# Side-chain changes in a nanobody designed against a DUF427 protein

The target was a bacterial DUF427 domain-containing protein.

Target sequence: MSDRPRKEPGPDHPITVTPTGQRVVVTVAGKVVADTNNALSLRESTYPAVQYVPLADVDRTLLERTGTRTYCPYKGEAGYYSIVVDDVTATDAIWEYAEPYDAVAQIKDHVAFYPDRVESIRIG

Starting nanobody, numbered sequentially rather than by an antibody scheme: QLQLVESGGGLVQAGGSMRLSCAASGTITYYEIGWHRQAPGKQRELVAKIYGTVAIYDDSVKGRFTISRDNTKNTVYLQMNSLKVEDTAVYYCAAFRLPNYEYQYWGQGTQVTVSS

Predicted structure:
């Protein structure tokens, strides 16, 4: 089993979490999977912002939890959901940090979406 | 799951140029790709990395090396100019995709030897 280093954000790897301040709508196969005015924008290093949507604003009847896990030394362990709409399955399209590290505690009870595994993520 | 294969290494005189290629077994659009190197007796160090159009370089290679990507060929390149003897190392390409920061996919490396 490989070591799981833990790191803190800093000048060489900054992380910020701020309210998105705009409506965020996620669709799959023509259906709205998430619709929120309460998304958080997580910005990390040089990467584009990631929308973290409150799980309460996701249509959970469309979600299937999977056994997939990944690890981020800055955020902790992520679990995954697939999105199932009619006969379309977006496998492992959603990740969630159920117990995020303190530096990103704000993303607890939020989920994020792979942009290439959903139809669209619309902001505004 | 993503496999990476480096090529283009070899012997080159100081002051010369060489281009390394990193071919991926699948789409690299959403991956950060980096070149790392390990000289004998030294720790592996990042040389350059690219995500989308944003490239970051180690100070020791700025102005001499250029990282680039061709998403249609699933390939990343490292153009190395003004080579110095201290650039001698095994060069590895590596890839990772957020949110999985723990795992990086690594190639097996290509030797670059710069002679005086």
């Amino acid at each position: 089993m490989s070591d799981r280093p833990r790191k803190e954000p800093g000048p060489d790897h900054p992380i910020t979490v701020t309210p998105t301040g705009q409506r965020v709508v996620v669709t799959v196969a023509g259906k709205v999977v998430a619709d929120t005015n309460n998304a958080l924008s997580l910005r990390e290093s040089t990467y584009p912002a990631v929308q973290y949507v409150p799980l309460a604003d996701v249509d959970r009847t469309l979600l299937e939890r999977t056994g997939t896990r990944t690890y981020c030394p800055y955020k902790g362990e992520a679990g995954y959901y697939s999105i199932v709409v009619d006969d379309v399955t977006a496998t492992d399209a959603i990740w969630e940090y159920a117990e995020p590290y303190d530096a990103v505690a704000q993303i607890k009870d939020h989920v994020a979406f792979y942009p290439d595994r959903v139809e669209s993520i619309r902001i505004g | 799951q993503l496999q990476l294969v480096e090529s283009g290494g070899g012997l080159v005189q100081a002051g010369g140029s060489m281009r390394l290629s990193c071919a991926a077994s699948g789409t690299i659009t959403y991956y950060e790709i980096g070149w790392h190197r390990q000289a004998p007796g030294k720790q592996r160090e990042l040389v350059a990395k690219i995500y989308g159009t944003v490239a970051i370089y180690d100070d020791s290679v700025k102005g001499r090396f250029t990282i680039s990507r061709d998403n249609t060929k699933n390939t990343v390149y490292l153009q190395m100019n003004s080579l110095k003897v201290e650039d001698t190392a095994v060069y590895y390409c590596a890839a990772f995709r957020l949110p999985n920061y723990e795992y990086q996919y690594w190639g097996q490396g290509t030797q670059v030897t710069v002679s005086s």

All structures and outcomes described here were computed by a model, and none was measured experimentally.

## Glu32Asp + Arg97Gln + Tyr101Asp

In the starting binder, Glu32 of CDR1 hydrogen-bonded to target Tyr47. In CDR3, Arg97 formed a salt bridge with target Asp116 and lay against target Tyr114, while Tyr101 touched target His13, Cys72, Pro73 and Tyr74. Changing all three was predicted to weaken binding, so the start remained the running best. The variant could not be placed reliably on the target, and no single change could be blamed.

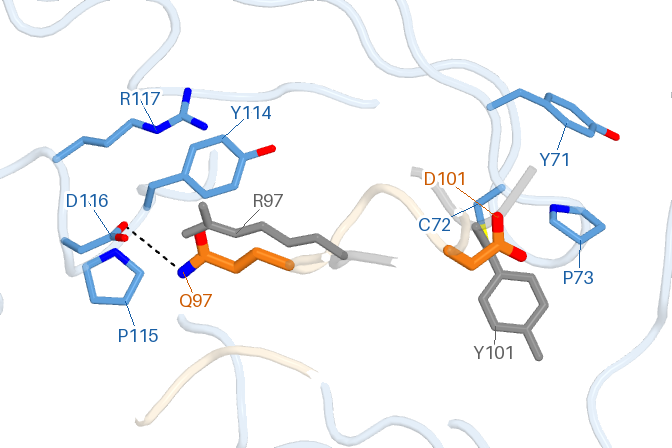
Tyr101Asp and Arg97Gln, with old side chains in gray, new ones in orange, and target residues, including Pro73, Tyr114 and Asp116, in blue. Each close-up shows one of several predicted models, with close polar atoms joined by dashes; the description keeps to bonds found in a majority of the models.

## Tyr51Thr

Binder Tyr51, in CDR2, rested against target Tyr47 and Pro48. With threonine there, the variant scored about level with the running best and was not kept. Thr51 still touched target Tyr47 but no longer reached Pro48, suggesting that the aromatic ring contributed little.

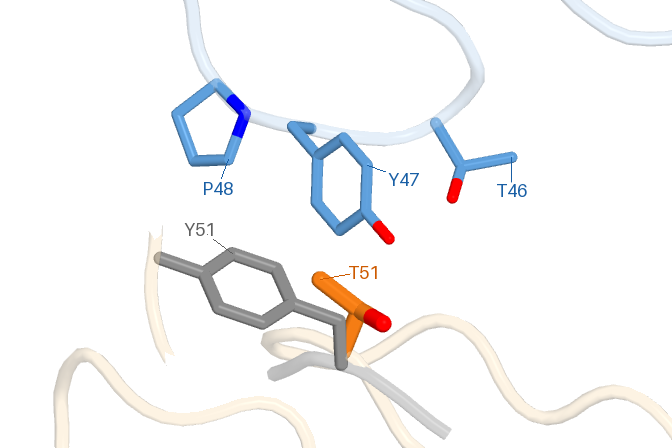
Tyr51Thr beside target Thr46, Tyr47 and Pro48.

## Leu98Arg

Arginine replaced binder Leu98, a CDR3 residue in contact with target Tyr47. Predicted binding was essentially unchanged, and leucine stayed. Arg98 preserved that contact, perhaps through the aliphatic part of its side chain, although binder Tyr101 lost touch with target His13 and Tyr74.

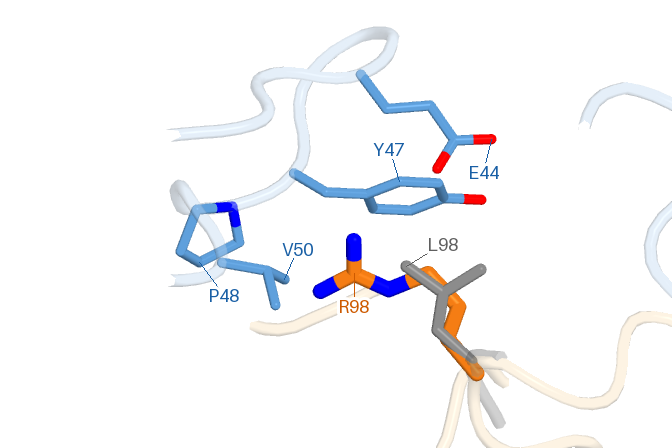
Leu98Arg with target Glu44, Tyr47, Pro48 and Val50.

## Phe96Asn

Binder Phe96, in CDR3, only grazed target Tyr47. The asparagine variant came out about even in the prediction and was not carried forward. Asn96 hydrogen-bonded to target Tyr47, while binder Glu32 moved its hydrogen bond from that residue to target Thr46, which binder Ile56 now also touched. The polar contacts seemed to have been redistributed without net gain.

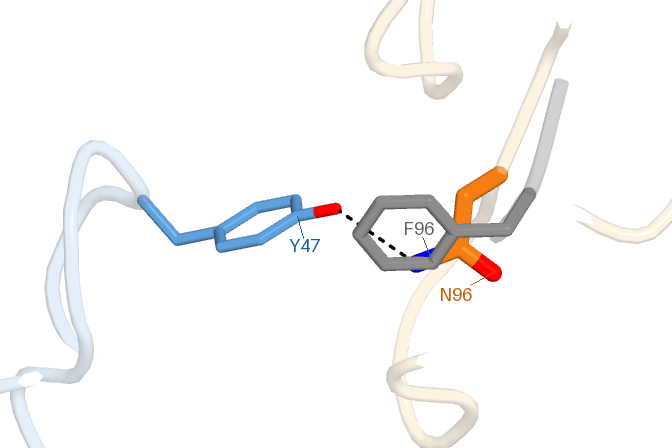
Phe96Asn next to target Tyr47.

## Arg97Gly

This change removed the side chain of binder Arg97, which paired with target Asp116 and touched target Tyr114, but also lay near the like charge of target Arg117. The variant scored below the running best. It had no dependable bound arrangement, which suggested that arginine's contacts outweighed any repulsion. Glycine may also have loosened the loop.

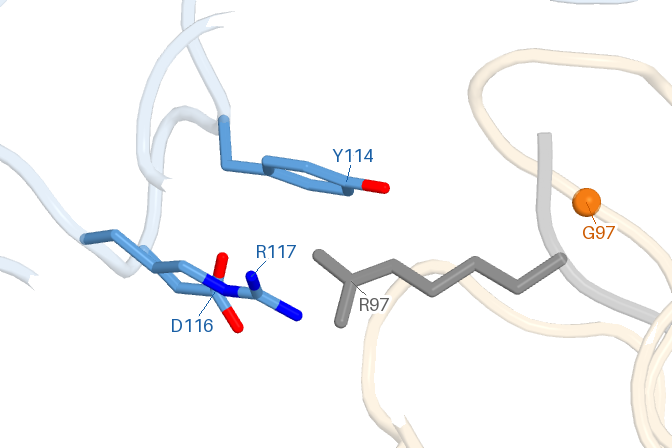
Arg97Gly with target Tyr114, Asp116 and Arg117.

## Leu98Asn + Pro99Val + Tyr101Val

Three binder CDR3 residues changed together: Leu98, which touched target Tyr47; Pro99, which sat against target Trp95 and Tyr114; and Tyr101, which met target His13 and Cys72 through Tyr74. In the prediction, the combination came out behind the running best. Its position on the target was uncertain. Disturbed nonpolar packing was a plausible cause, but the three effects could not be separated.

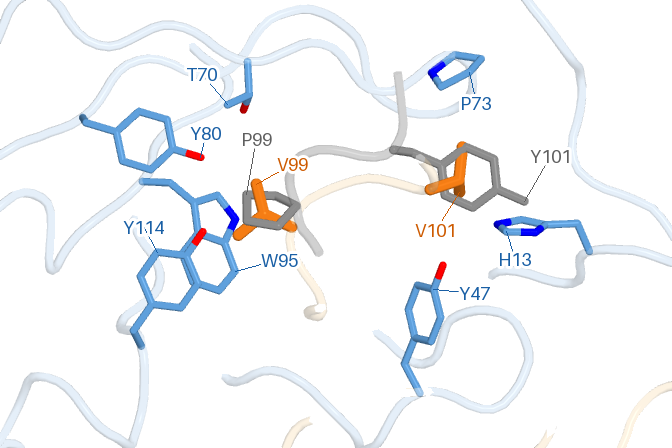
Pro99Val and Tyr101Val among target residues including His13, Pro73, Trp95 and Tyr114.

## Arg97Glu

Glutamate reversed the charge of binder Arg97, the salt-bridge partner of target Asp116. This was predicted to weaken binding relative to the running best, and no reliable complex emerged. An acid might in principle have paired with target Arg117, but this result and the glycine variant together pointed to Asp116 as the more important neighbor.

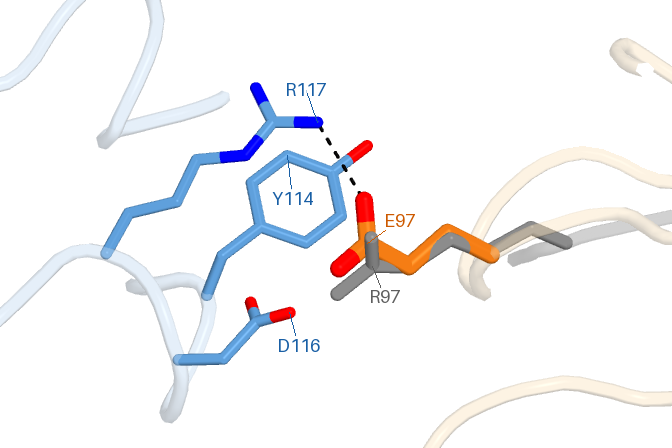
Arg97Glu near target Tyr114, Asp116 and Arg117.

## Tyr51His

Histidine put a smaller ring in place of binder Tyr51, against target Tyr47 and Pro48. The variant roughly tied with the running best, which was retained. His51 made both contacts, so it probably served as an equivalent packing surface.

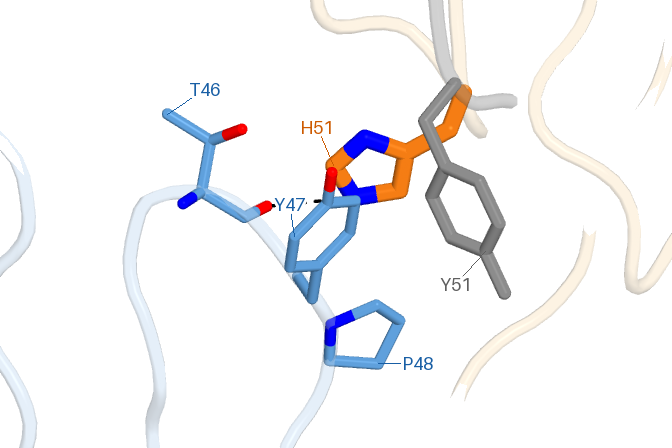
Tyr51His alongside target Thr46, Tyr47 and Pro48.

## Pro99Ile

Binder Pro99, whose ring lay against target Trp95 and Tyr114, became isoleucine. The variant scored below the running best, and the model could not settle on a placement for it. Hydrophobicity alone therefore seemed insufficient. Proline restrains the backbone and fits compactly against aromatic rings, and either property may have mattered.

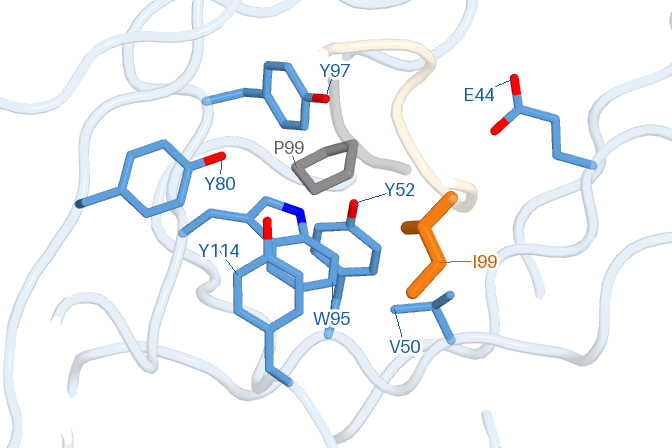
Pro99Ile laid onto the earlier design's pose, with target residues including Trp95, Tyr97 and Tyr114.

## Tyr51Asp

Aspartate was introduced where binder Tyr51 met target Tyr47 and Pro48. The prediction put this variant behind the running best, with no trustworthy binding geometry. Since threonine and histidine had been tolerated, the likely cost lay in placing a negative charge against a largely nonpolar patch, rather than in losing tyrosine.

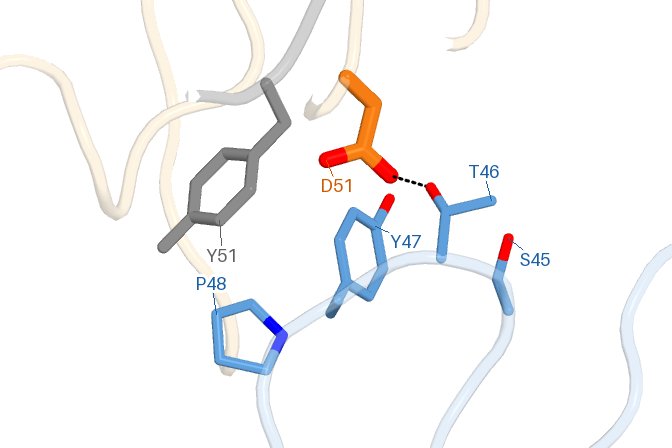
Tyr51Asp with target Ser45, Thr46, Tyr47 and Pro48.

## Phe96Leu + Asn100Pro + Glu102Asp

Of these binder CDR3 residues, Phe96 brushed target Tyr47, Asn100 touched target Thr70, and Glu102 had no consistent partner. Together, the changes were predicted to weaken binding, leaving the start as the running best. The modelled complex was too uncertain to interpret. A second proline directly after binder Pro99 might have strained the loop, but that change was not tested alone.

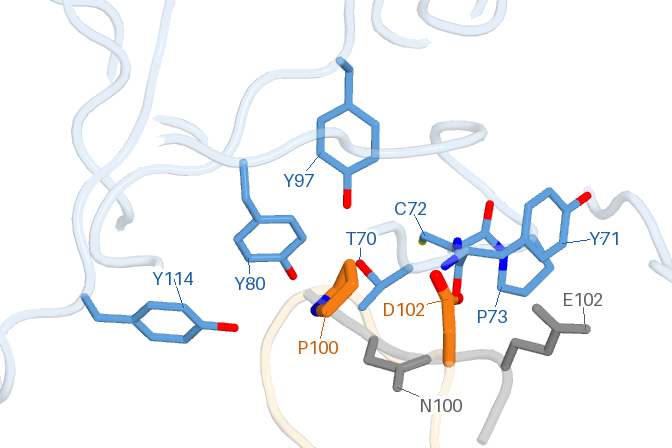
Asn100Pro and Glu102Asp laid onto the earlier design's pose, near target residues including Thr70, Tyr71 and Pro73.

## Tyr101Thr

Threonine replaced binder Tyr101, which had contacted target His13, Cys72, Pro73 and Tyr74. The variant scored above the start and became the running best.

Thr101 retained only the contacts with target His13 and Cys72. Elsewhere, binder Pro99 gained a backbone hydrogen bond to target Lys75 and binder Glu102 reached target Pro73, while binder Asn100 lost target Thr70. The smaller side chain may have let the surrounding loop sit more favorably, even though it touched less of the target itself.

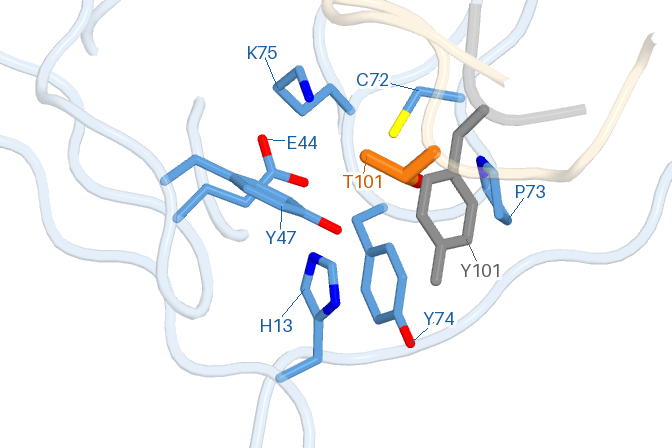
Tyr101Thr among target residues including His13, Cys72, Pro73 and Lys75.

## Tyr30Met + Asn100Val + Glu102Asp

In the Thr101 binder, Tyr30 of CDR1 lay against target Pro115 and Asp116, Asn100 made marginal contact with target Tyr71, and Glu102 touched target Pro73. The triple variant came out ahead in the prediction, and all three changes were carried forward.

Met30 kept contact with target Asp116, Val100 settled against target Tyr71, and Asp102 formed a salt bridge with target Lys7 while still touching Pro73. Binder Thr101 left target His13 and gained a hydrogen bond to target Glu44 and contact with target Tyr47. The added packing and polar pairing offered plausible explanations, although no variant isolated any one change.

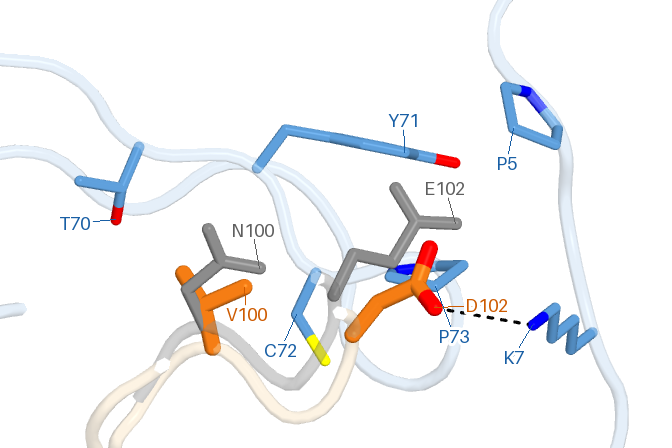
Glu102Asp and Asn100Val with target residues including Lys7, Tyr71 and Pro73.

## Val100Phe

Binder Val100, now against target Tyr71, was enlarged to phenylalanine. The variant scored far below the running best and could not be positioned with confidence. Although two aromatic rings can stack, this site probably lacked room for the larger side chain.

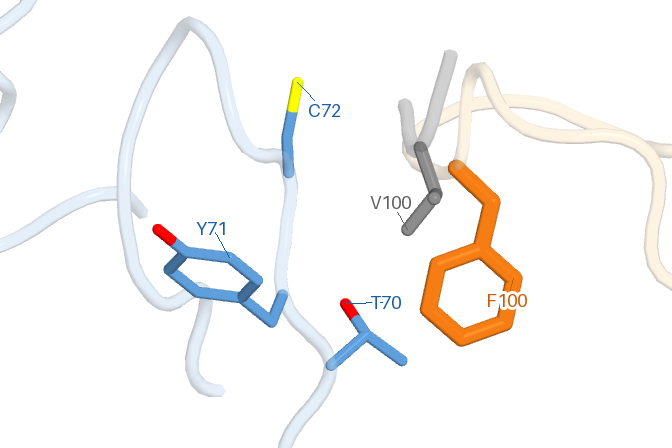
Val100Phe beside target Thr70, Tyr71 and Cys72.

## Leu98Trp

Tryptophan took the place of binder Leu98, which touched target Tyr47. The change was predicted to weaken binding greatly compared with the running best.

Trp98 reached target Tyr47, Pro48, Val50 and Pro115, but the nanobody shifted. Binder Glu32 gained hydrogen bonds to target Ser45 and Thr46, and binder Leu46 met target Asp12. Meanwhile, binder Met30 lost target Asp116, and binder Pro99 lost both its hydrogen bond to target Lys75 and its contact with target Tyr97. Flexible arginine had been tolerated here in the starting design, so the rigid bulk of tryptophan probably displaced contacts worth more than those it added.

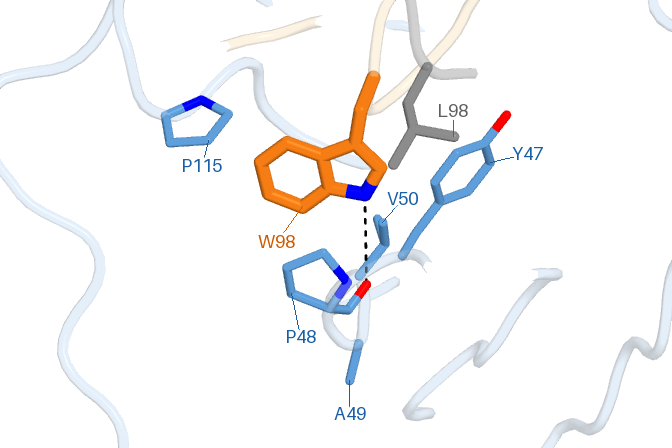
Leu98Trp with target Tyr47, Pro48, Ala49, Val50 and Pro115.

## Thr101Tyr

This change restored tyrosine in place of binder Thr101, which hydrogen-bonded to target Glu44 and touched both that residue and target Tyr47. The reversion came out far behind the running best in the prediction.

Tyr101 touched the same two residues without the hydrogen bond. Binder Leu98 moved from target Tyr47 to Trp95 and Tyr114, and binder Pro99 gained a backbone hydrogen bond to target Tyr97. Packing was also lost between binder Glu32 and target Tyr47, and between binder Tyr51 and target Pro48. Threonine had now been favored in both directions, probably because the larger ring disturbed the fit of its neighbors.

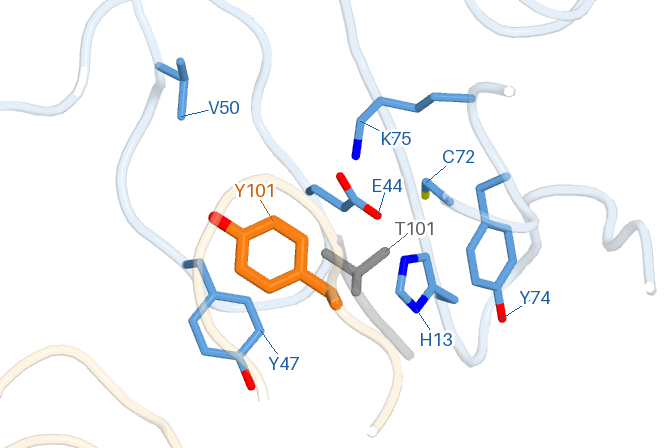
Thr101Tyr among target residues including His13, Glu44, Tyr47 and Lys75.

## Ile56Lys

Binder Ile56, in CDR2, made only glancing contact with target Thr46. Replacing it with lysine was predicted to strengthen binding, and the variant became the running best. Lys56 touched the same residue just as lightly, so the contacts did not explain the gain.

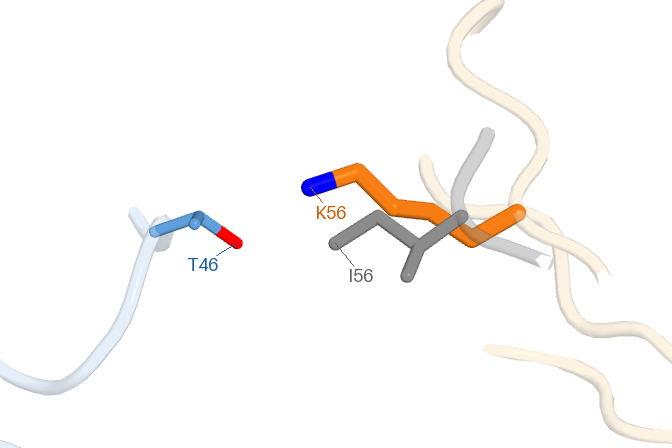
Ile56Lys near target Thr46.

## Pro99Ile in the Lys56 background

Isoleucine again replaced binder Pro99, which now lay against target Trp95, Tyr97 and Tyr114 and hydrogen-bonded through its backbone to target Lys75. The variant scored far below the running best. As before, no reliable placement was found, supporting the inference that this aromatic site favored the shape or rigidity of proline.

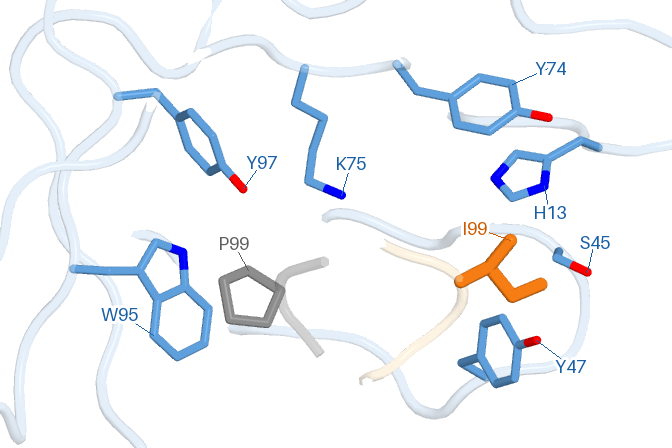
Pro99Ile laid onto the earlier design's pose, with target residues including Lys75, Trp95 and Tyr97.

## Tyr30Met + Ile56Lys + Asn100Val + Tyr101Thr + Glu102Asp

The best design overall carried these five changes. It scored far above the start, and its interface was predicted with confidence.

Final sequence: QLQLVESGGGLVQAGGSMRLSCAASGTITMYEIGWHRQAPGKQRELVAKIYGTVAKYDDSVKGRFTISRDNTKNTVYLQMNSLKVEDTAVYYCAAFRLPVTDYQYWGQGTQVTVSS

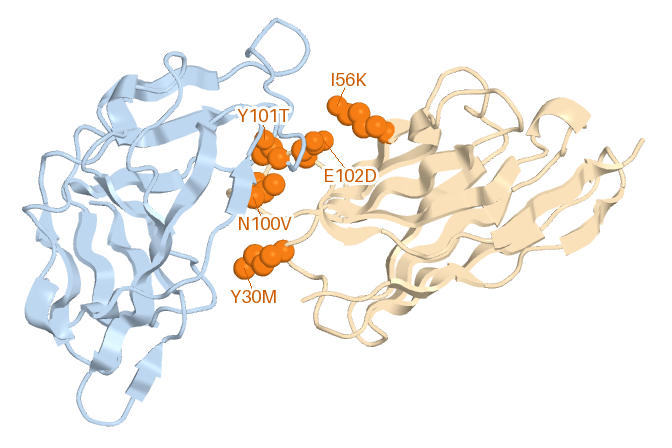
The final complex, with the target in pale blue, the binder in pale orange, and side chains that differ from the start as orange spheres.

## What the predictions favored

The modelled interface rested mainly on binder CDR3. The predictions favored arginine at position 97, paired with target Asp116, and proline at 99, set against target Trp95, Tyr97 and Tyr114 with its backbone bonded to target Lys75. At binder position 101 they preferred threonine, small and able to hydrogen-bond to target Glu44. Leucine at 98 and valine at 100 supplied modestly sized nonpolar surfaces for target Tyr47 and Tyr71, respectively. Binder Asp102 paired with target Lys7 and binder Met30 touched target Asp116, although their separate value was not established.

Target Tyr47 was also engaged by a hydrogen bond from binder Glu32 and by binder Tyr51 and Phe96. In the starting design, position 51 accepted threonine or histidine, and position 96 accepted asparagine. Lysine was favored at binder position 56 for no evident structural reason.

The predictions argued against an acid at binder position 51 or 97, against losing Arg97 or Pro99, and against large aromatic side chains at 98, 100 or 101, even where these touched more of the target.